User: The target is 8-oxoguanine DNA glycosylase/AP lyase from Fusobacterium nucleatum subsp. nucleatum: MKKNEYFNEIEKIYKEMSSHFKERLKEFKNIWENGTNKDIHLELSFCILTPQSKALNAWQAITNLKKDDLIYNGKAEELVEFLNIVRFKNNKSKYLVELREKMMKDGEIITKDFFNTLPTVAEKREWIVKNIKGMSYKEASHFLRNVGFGENIAILDRHILRNLVKLEVIDELPKTLTPKLYLEIEEKMRDYCEFVKIPMDEMDLLLWYKEAGVIFK

The starting minibinder is: QESMFGFVQFYVDFAKILAEKNGLTLYEAMKAISKWEQEEFDEDFEAGLGADSDDDNDEDYNPEAVLQ

Co-folded model of the target and the binder:
């Protein structure tokens, strides 16, 4: 492992921005600490909507589905009418209903309480991947980071993967990101972050910020 | 003001910083970031990527309805 010239660029941004990253990560933790079962359920539902869809559109869709409690009691055919702003609305509307059914006990949403029965972040993530349609490792990791469990996991989206190539953590962009390959790249990223002394969850925000900043140059 | 999802607050906070650094309004910065994300997602969709690629009911798809 080495600190190449691209890392020197990233390190400069990290030194400038690290307090903002730490503050944001504290706010993710506050979402779990202060969140109700319904709050956490909405965070998970949001992540079902994000594949190939803008985060602000997924957020708006969830906000619209909260009206009249459609997210909690609507049929897939009713939910789909509010999903024109995201990709894959027919599948995603069904996934939201199926998720709700798994997280309903005696007429109440129990999402946070349920995940508290799974003691580790790895167990939470494996359960999501195995049991929630529409949620692969990327989406599961995204949810877990958004509710403050992101310290030792990676969200391997296209931007993170491109940056891992530029940092020489991996040699090339994978054509297919199988579960095995996801976990292998995650471990390489974890080792690199330890080497450069930047926590994985801060590296995630740093690389997103670096990518977003390129738009304006 | 409803409660904001954590990721949305992150998005807004960093868009504010980027807007200030580049002499833009927050709206202008968020619109540019949003357009960039949409272009990349359109490329993935046209390439048939993702587990849900069998769900291509694009006739009703309108990703720009939010930012008007």
């Amino acid at each position: 492992m080495k600190k190449n010239e691209y890392f020197n660029e990233i390190e400069k941004i990290y030194k400038e921005m690290s307090s903002h990253f730490k503050e944001r990560l504290k706010e993710f933790k506050n979402i779990w600490e202060n969140g109700t079962n319904k709050d956490i359920h909405l965070e998970l539902s949001f992540c079902i909507l994000t594949p190939q869809s803008k985060a602000l559109n997924a957020w708006q869709a969830i906000t619209n589905l909260k009206k009249d409690d459609l997210i909690y009691n609507g049929k897939a055919e009713e939910l789909v009418e509010f999903l024109n702003i995201v990709r894959f609305k027919n599948n995603k509307s069904k996934y939201l209903v199926e998720l709700r059914e798994k997280m309903m006990k005696d007429g109440e949403i129990i999402t946070k309480d349920f995940f508290n029965t799974l003691p580790t972040v790895a167990e939470k993530r494996e359960w999501i991947v195995k049991n929630i349609k529409g949620m692969s490792y990327k989406e599961a990791s995204h949810f877990l980071r958004n509710v403050g469990f992101g310290e030792n996991i990676a969200i391997l989206d296209r931007h993170i993967l491109r940056n891992l190539v530029k940092l020489e953590v991996i040699d090339e962009l994978p054509k297919t990101l199988t579960p095995k390959l996801y976990l292998e790249i995650e471990e390489k990223m974890r080792d690199y972050c330890e080497f450069v002394k930047i926590p994985m969850d801060e590296m995630d925000l740093l690389l997103w910020y670096k990518e977003a900043g390129v738009i304006f140059k | 003001q409803e409660s904001m999802f954590g990721f949305v607050q992150f998005y807004v906070d960093f868009a504010k910083i980027l807007a200030e650094k580049n002499g833009l309004t927050l709206y202008e910065a968020m619109k540019a970031i949003s357009k960039w994300e949409q272009e990349e997602f359109d490329e993935d969709f046209e390439a048939g990527l993702g587990a849900d690629s069998d769900d291509d009911n694009d006739e009703d798809y309108n990703p720009e309805a939010v930012l008007q």

Model: Every structure and outcome here is a computed prediction, with no measured affinity behind it.

User: What comes of giving the binder arginine in place of Ser3 and glutamate in place of Asp44?

Model: Ser3, in a loop, grazes target Trp59, while Asp44, in helix 2, meets target Gln52 and salt-bridges Arg158. The predicted effect is positive, making this design the incumbent, the best so far and the basis for further swaps. Arg3 finds no steady partner, and Glu44 keeps both neighbours without the bridge, so these contacts leave the gain unexplained.

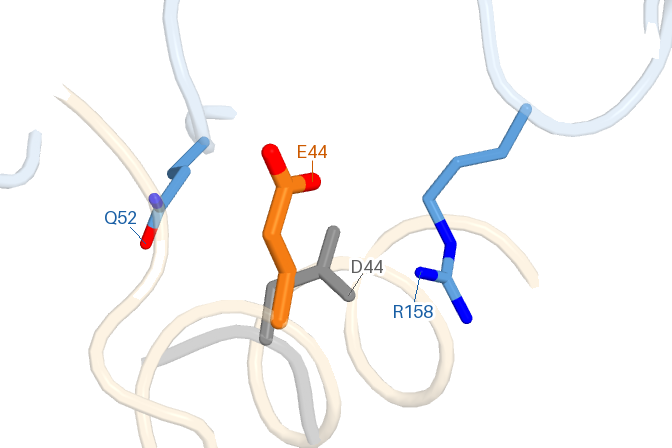
Glutamate (orange) in place of Asp44 (gray), with target Gln52 and Arg158 (blue). Throughout, dashed lines are the polar contacts of just the one model drawn; only those that persist from model to model count as bonds in the text.

User: And aspartate in place of Asn62?

Model: This loop residue hydrogen-bonds to target Asn84. Predicted binding is about the same, and the incumbent stays. The bond survives, presumably because it joins backbone to backbone.

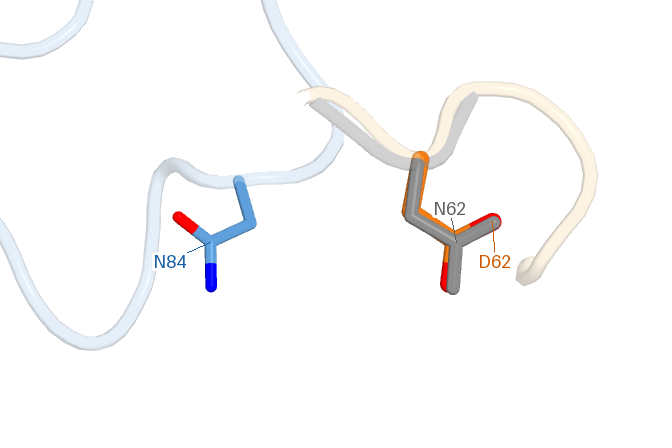
Aspartate in place of Asn62, beside target Asn84.

User: What about methionine in place of Glu40 and alanine in place of Phe45?

Model: In helix 2, Glu40 salt-bridges target Arg158 and Arg162, and Phe45 contacts target Gln52, Arg87 and Phe88. The predicted effect is probably negative. Met40 rests against target His159, and Ala45 only brushes Gln52. Lost charge pairing, lost aromatic contact or both could be responsible.

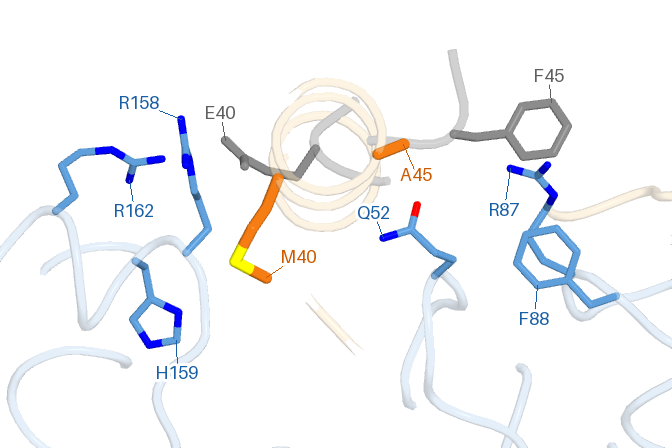
Methionine and alanine at binder positions 40 and 45, with target Arg87, Phe88, Arg158 and Arg162.

User: Glutamine in place of Gly50?

Model: The loop glycine skims target Gln52. The modelled interaction hardly changes, so the swap is dropped. Gln50 has no lasting target contact, which may be why.

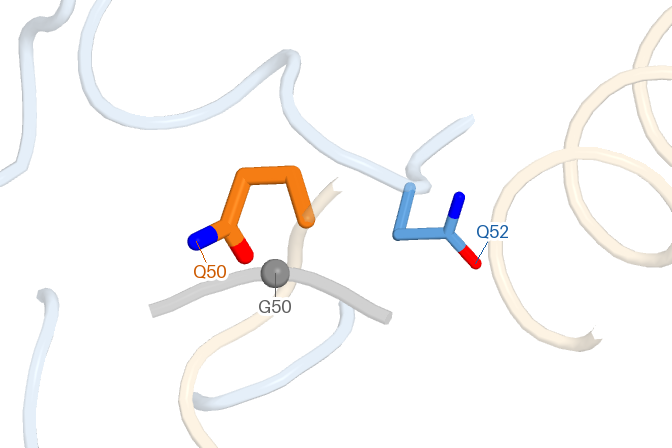
Glutamine in place of Gly50, near target Gln52.

User: How does valine in place of Ile33 fare?

Model: From helix 2, Ile33 touches target Trp208, Ile215 and Phe216. Predicted binding holds roughly level, and isoleucine stays. Valine meets target Trp208, Ala212 and Phe216, suggesting that a smaller nonpolar side chain also suits this patch.

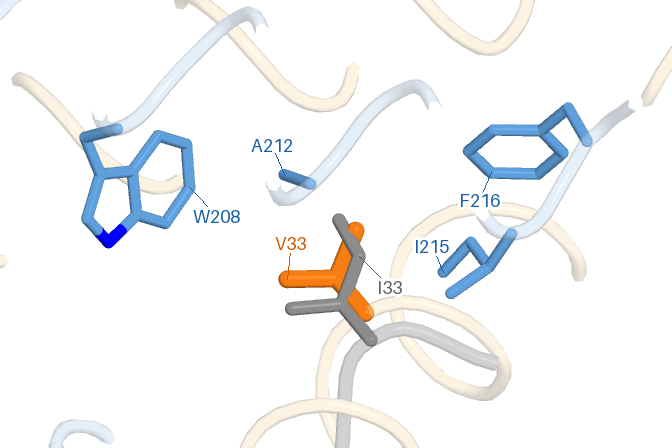
Valine in place of Ile33, with target Trp208, Ala212, Ile215 and Phe216.

User: And aspartate in place of Glu44?

Model: Glu44 lies against target Gln52 and Arg158. The reversal is predicted to diminish binding, even though aspartate regains the Arg158 salt bridge. Binder Met4 and Ile33 lose contacts elsewhere, so glutamate's extra reach may let the whole binder sit better.

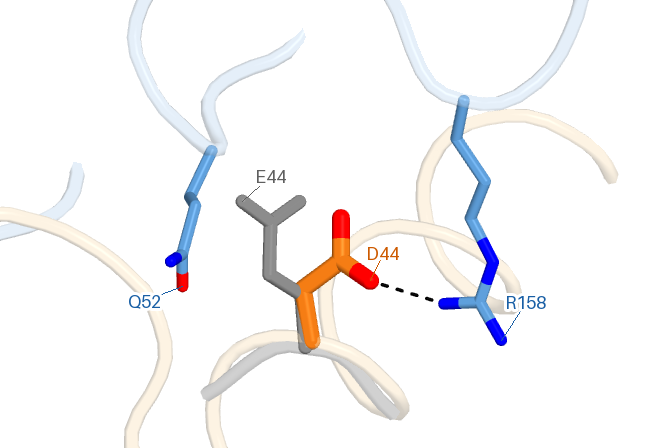
Aspartate in place of Glu44, beside target Gln52 and Arg158.

User: What of methionine in place of both Phe14 and Leu18, with aspartate in place of Glu64?

Model: In helix 1, Phe14 touches target Met17, His20, Phe21 and Tyr209, and Leu18 touches target Tyr209, Ala212, Gly213 and Phe216. Loop residue Glu64 pairs with target Lys54. This design is predicted to bind better and becomes the incumbent. Met14 meets target Met17, Trp208 and Tyr209, while Met18 and Asp64 inherit their partners. Flexible methionines may fit this aromatic surface more comfortably, but no single swap can take the credit.

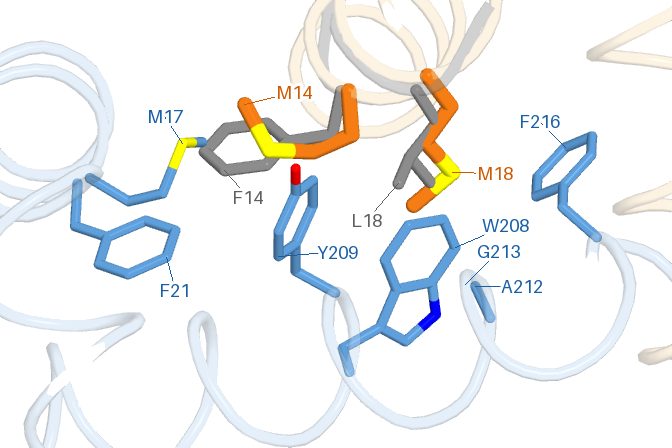
Methionines in place of Phe14 and Leu18, with target Met17, Trp208, Tyr209 and Phe216.

User: Threonine in place of Ile33?

Model: Ile33 now leans on target Trp208 and Phe216. The modelled interaction gets weaker. Threonine keeps only Trp208, and since similarly sized valine is tolerated, its polar hydroxyl is the likely problem.

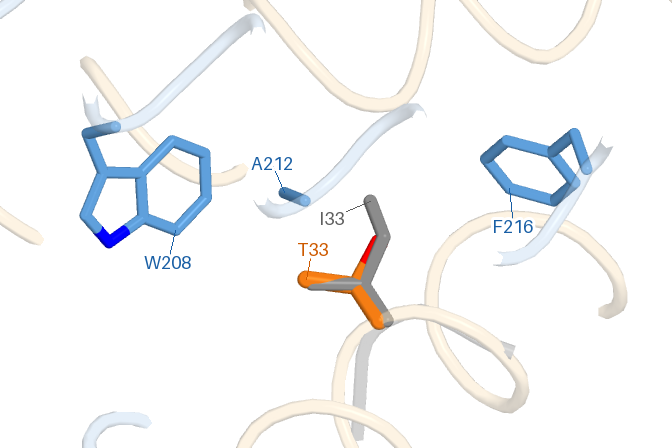
Threonine in place of Ile33, with target Trp208, Ala212 and Phe216.

User: How about phenylalanine in place of Met18 and aspartate in place of Ser53?

Model: Met18 covers target Tyr209, Ala212, Gly213 and Phe216, and loop residue Ser53 grazes target Phe88. The predicted effect is about neutral, and neither swap is kept. Phe18 covers the same patch, while Asp53 hydrogen-bonds to target Asn91 and Tyr95. Losses elsewhere may offset those bonds.

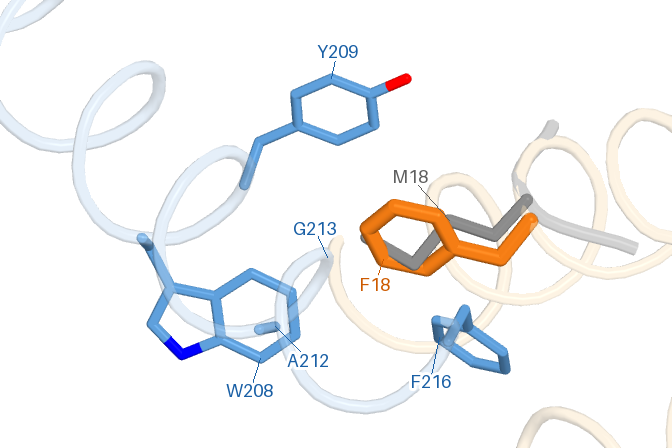
Phenylalanine in place of Met18, with target Tyr209, Ala212, Gly213 and Phe216.

User: And isoleucine in place of Phe7?

Model: Phe7, in helix 1, contacts target Ala55 and Trp208. The swap is predicted to boost binding slightly, giving a new incumbent. Isoleucine instead meets target Phe28, Phe46, Arg145 and Asn146, where a compact, branched side chain may fit better than a ring.

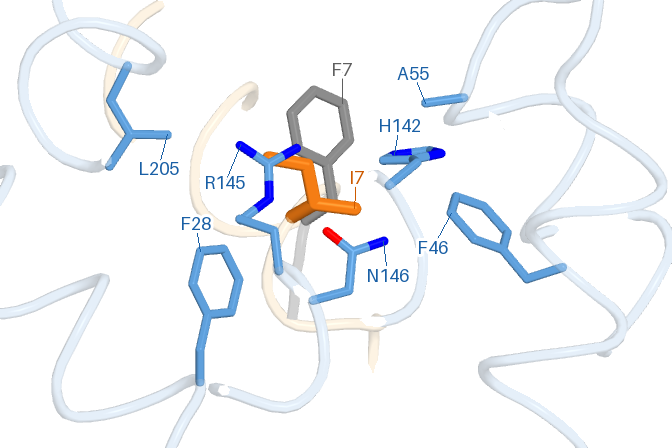
Isoleucine in place of Phe7, with target Phe28, Phe46, Arg145 and Asn146.

User: Phenylalanine in place of Met4, with leucine in place of Val66?

Model: Both sit in loops, Met4 against target Trp59 and Val66 against target Leu56, Asn57 and Gln60. Predicted binding scarcely moves, so the incumbent stands. Phe4 shifts to target Ile31, Gly35 and Asp39, perhaps an even trade, and Leu66 keeps the same neighbours.

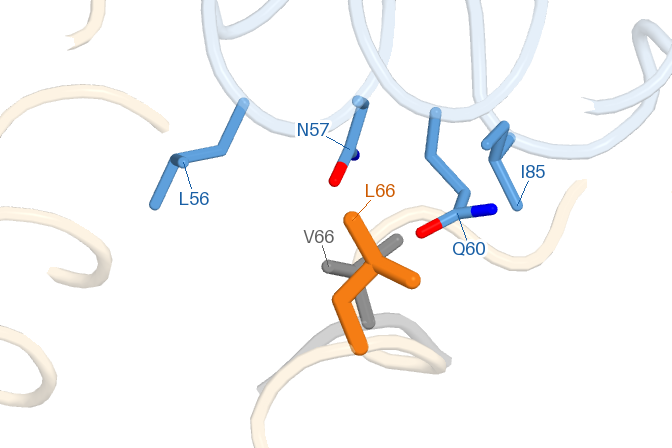
Leucine in place of Val66, with target Leu56, Asn57 and Gln60.

User: What does glutamine in place of Tyr61 do?

Model: The loop tyrosine lies along target Val86 and Arg87, hydrogen-bonding to the latter. The design is predicted to bind worse. Glutamine makes only a backbone hydrogen bond to Arg87, which suggests that the ring's broad surface matters.

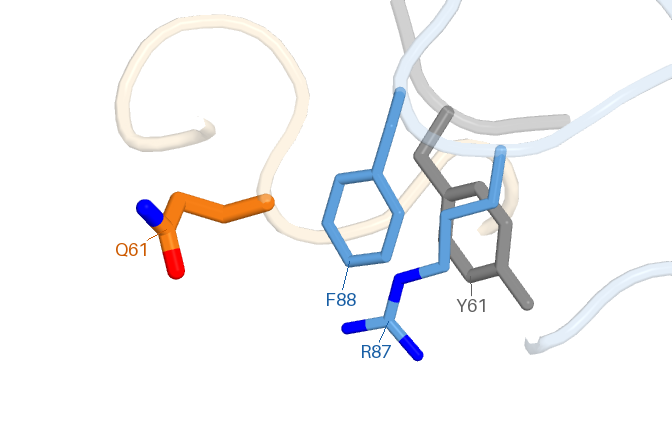
Glutamine in place of Tyr61 near target Arg87 and Phe88, with the old binder overlaid on the new pose.

User: And leucine in place of Met18, with aspartate in place of both Glu43 and Glu44?

Model: Met18 occupies the patch around target Tyr209. In helix 2, Glu43 salt-bridges target Arg158, and Glu44 touches target Gln52 and Arg158. The predicted effect is negative. Leu18 and Asp43 retain their partners, while Asp44 bridges to Arg158 but leaves Gln52. Being unfavorable alone, Asp44 is a plausible contributor.

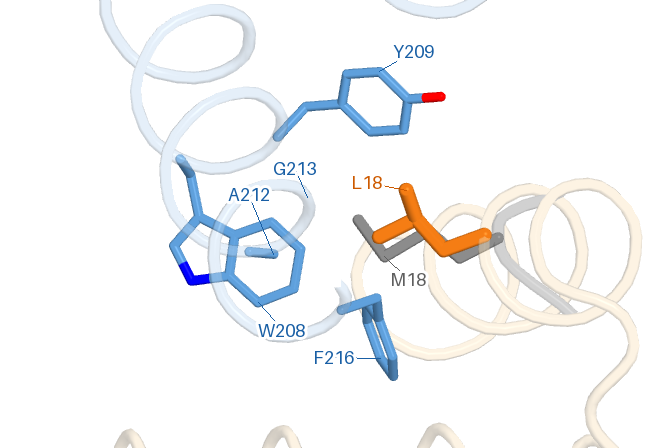
Leucine in place of Met18, with target Tyr209, Ala212 and Phe216.

User: What about tyrosine in place of Ile7, leucine in place of Phe41 and phenylalanine in place of Leu67?

Model: Ile7 sits by target Phe28 and Phe46, Phe41 in helix 2 spans target Gln52 to Lys54, and loop residue Leu67 touches target Leu56. Together the swaps are predicted to diminish binding. Tyr7 contacts target Phe46, Ala55, His142 and Trp208, while the others keep their neighbours. A ring may again suit position 7 less well, though that swap is not isolated.

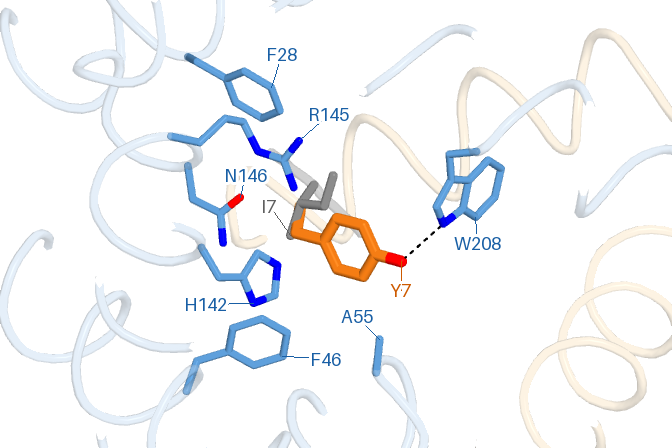
Tyrosine in place of Ile7, with target Phe46, Ala55, His142 and Trp208.

User: Valine in place of Arg3, methionine in place of Leu24 and histidine in place of Pro63?

Model: All are in loops. Backbone hydrogen bonds link Arg3 to target Trp59 and Pro63 to target Lys54 and Asn57, and Leu24 touches target Phe216. The modelled interaction gets weaker. These contacts all persist and so do not explain why.

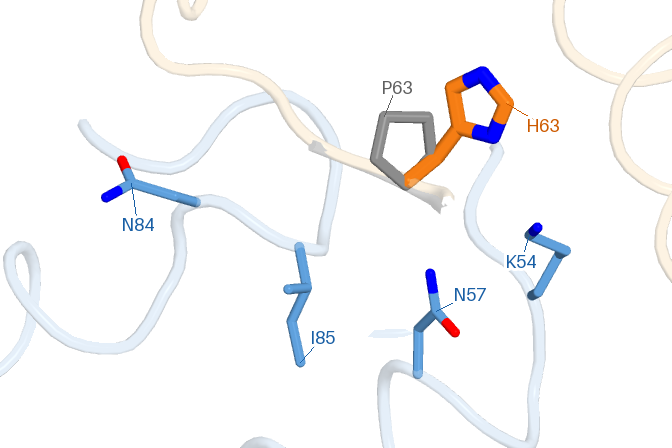
Histidine in place of Pro63, with target Lys54 and Asn57.

User: How does valine in place of Asn22 compare?

Model: Asn22, in helix 1, borders target Phe216. Predicted binding is much the same, and the incumbent remains. Valine touches the same ring, apparently gaining little from being nonpolar.

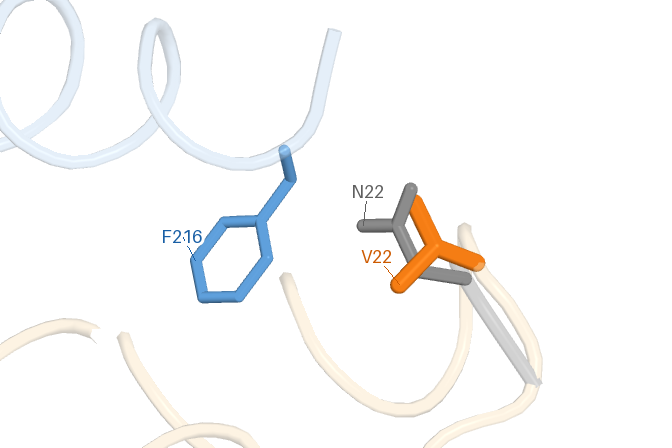
Valine in place of Asn22, beside target Phe216.

User: Leucine in place of Met18, with aspartate in place of binder Asn57?

Model: Met18 rests by target Tyr209 and Phe216, and loop residue Asn57 hydrogen-bonds to the backbone of target Val86, Phe88 and Lys89. This pair is predicted to bind worse. Leu18 holds the same patch, but Asp57 has only a backbone hydrogen bond to target Asn90. Losing asparagine's hydrogen-bond donor may be the cause, although leucine could contribute.

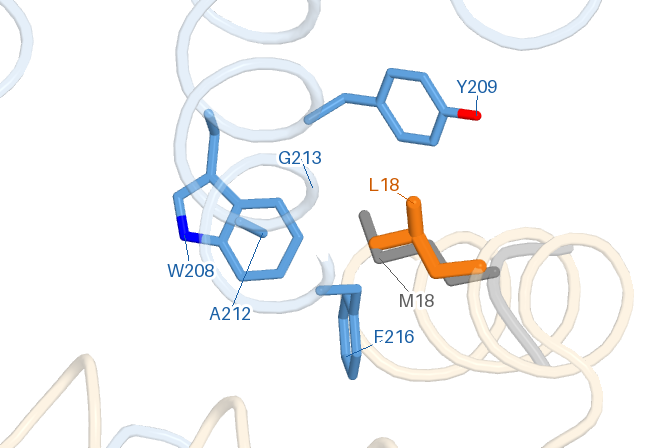
Leucine in place of Met18, near target Trp208, Tyr209 and Phe216.

User: And methionine in place of Ile17, with glutamate in place of Gln38?

Model: Ile17, in helix 1, touches target His20 and Tyr209, and Gln38, in helix 2, touches target Lys54. The modelled interaction gets far weaker. The new methionine trades Tyr209 for the target's own Met17, while Glu38 salt-bridges Lys54. Poorer helix packing or crowding of acidic residues could be at fault, but the swaps cannot be separated.

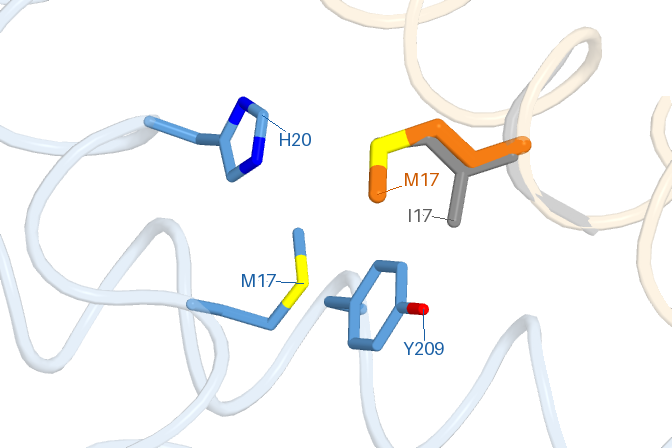
Methionine in place of binder Ile17, with target Met17, His20 and Tyr209.

User: Which design is best overall, and what does this target want?

Model: The incumbent with Arg3, Ile7, Met14, Met18, Glu44 and Asp64 has a confidently modelled interface and is predicted to bind far better than the start: QERMFGIVQFYVDMAKIMAEKNGLTLYEAMKAISKWEQEEFDEEFEAGLGADSDDDNDEDYNPDAVLQ

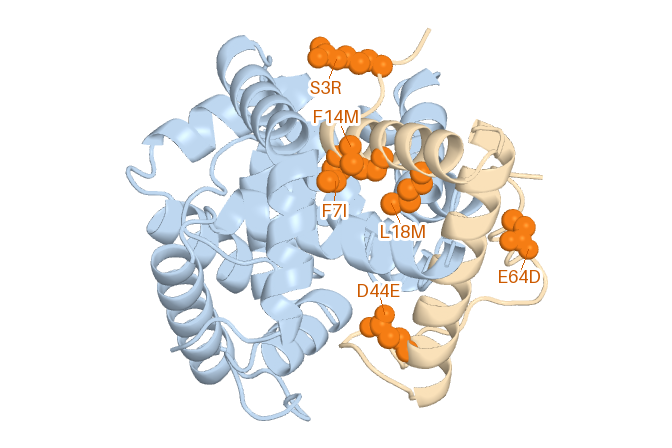
The final complex, with the target pale blue, the binder pale orange and side chains changed from the start as orange spheres.

The predictions favor a nonpolar binder face: compact isoleucine at 7 by target Phe28 and Phe46, and Met14, Ile17, Met18 and isoleucine or valine at 33 along the target helix bearing Trp208 to Phe216. They favor glutamate at 44, and probably 40, facing target Arg158 and Arg162. Along the target loop around Arg87, they favor binder Tyr61 and, less certainly, Phe45 and Asn57.

Single swaps argue against threonine at 33, aspartate at 44, glutamine at 61 and, mildly, phenylalanine at 7. Combining methionine at 17 with glutamate at 38 carries the largest predicted cost, and an added salt bridge is no guarantee of better predicted binding.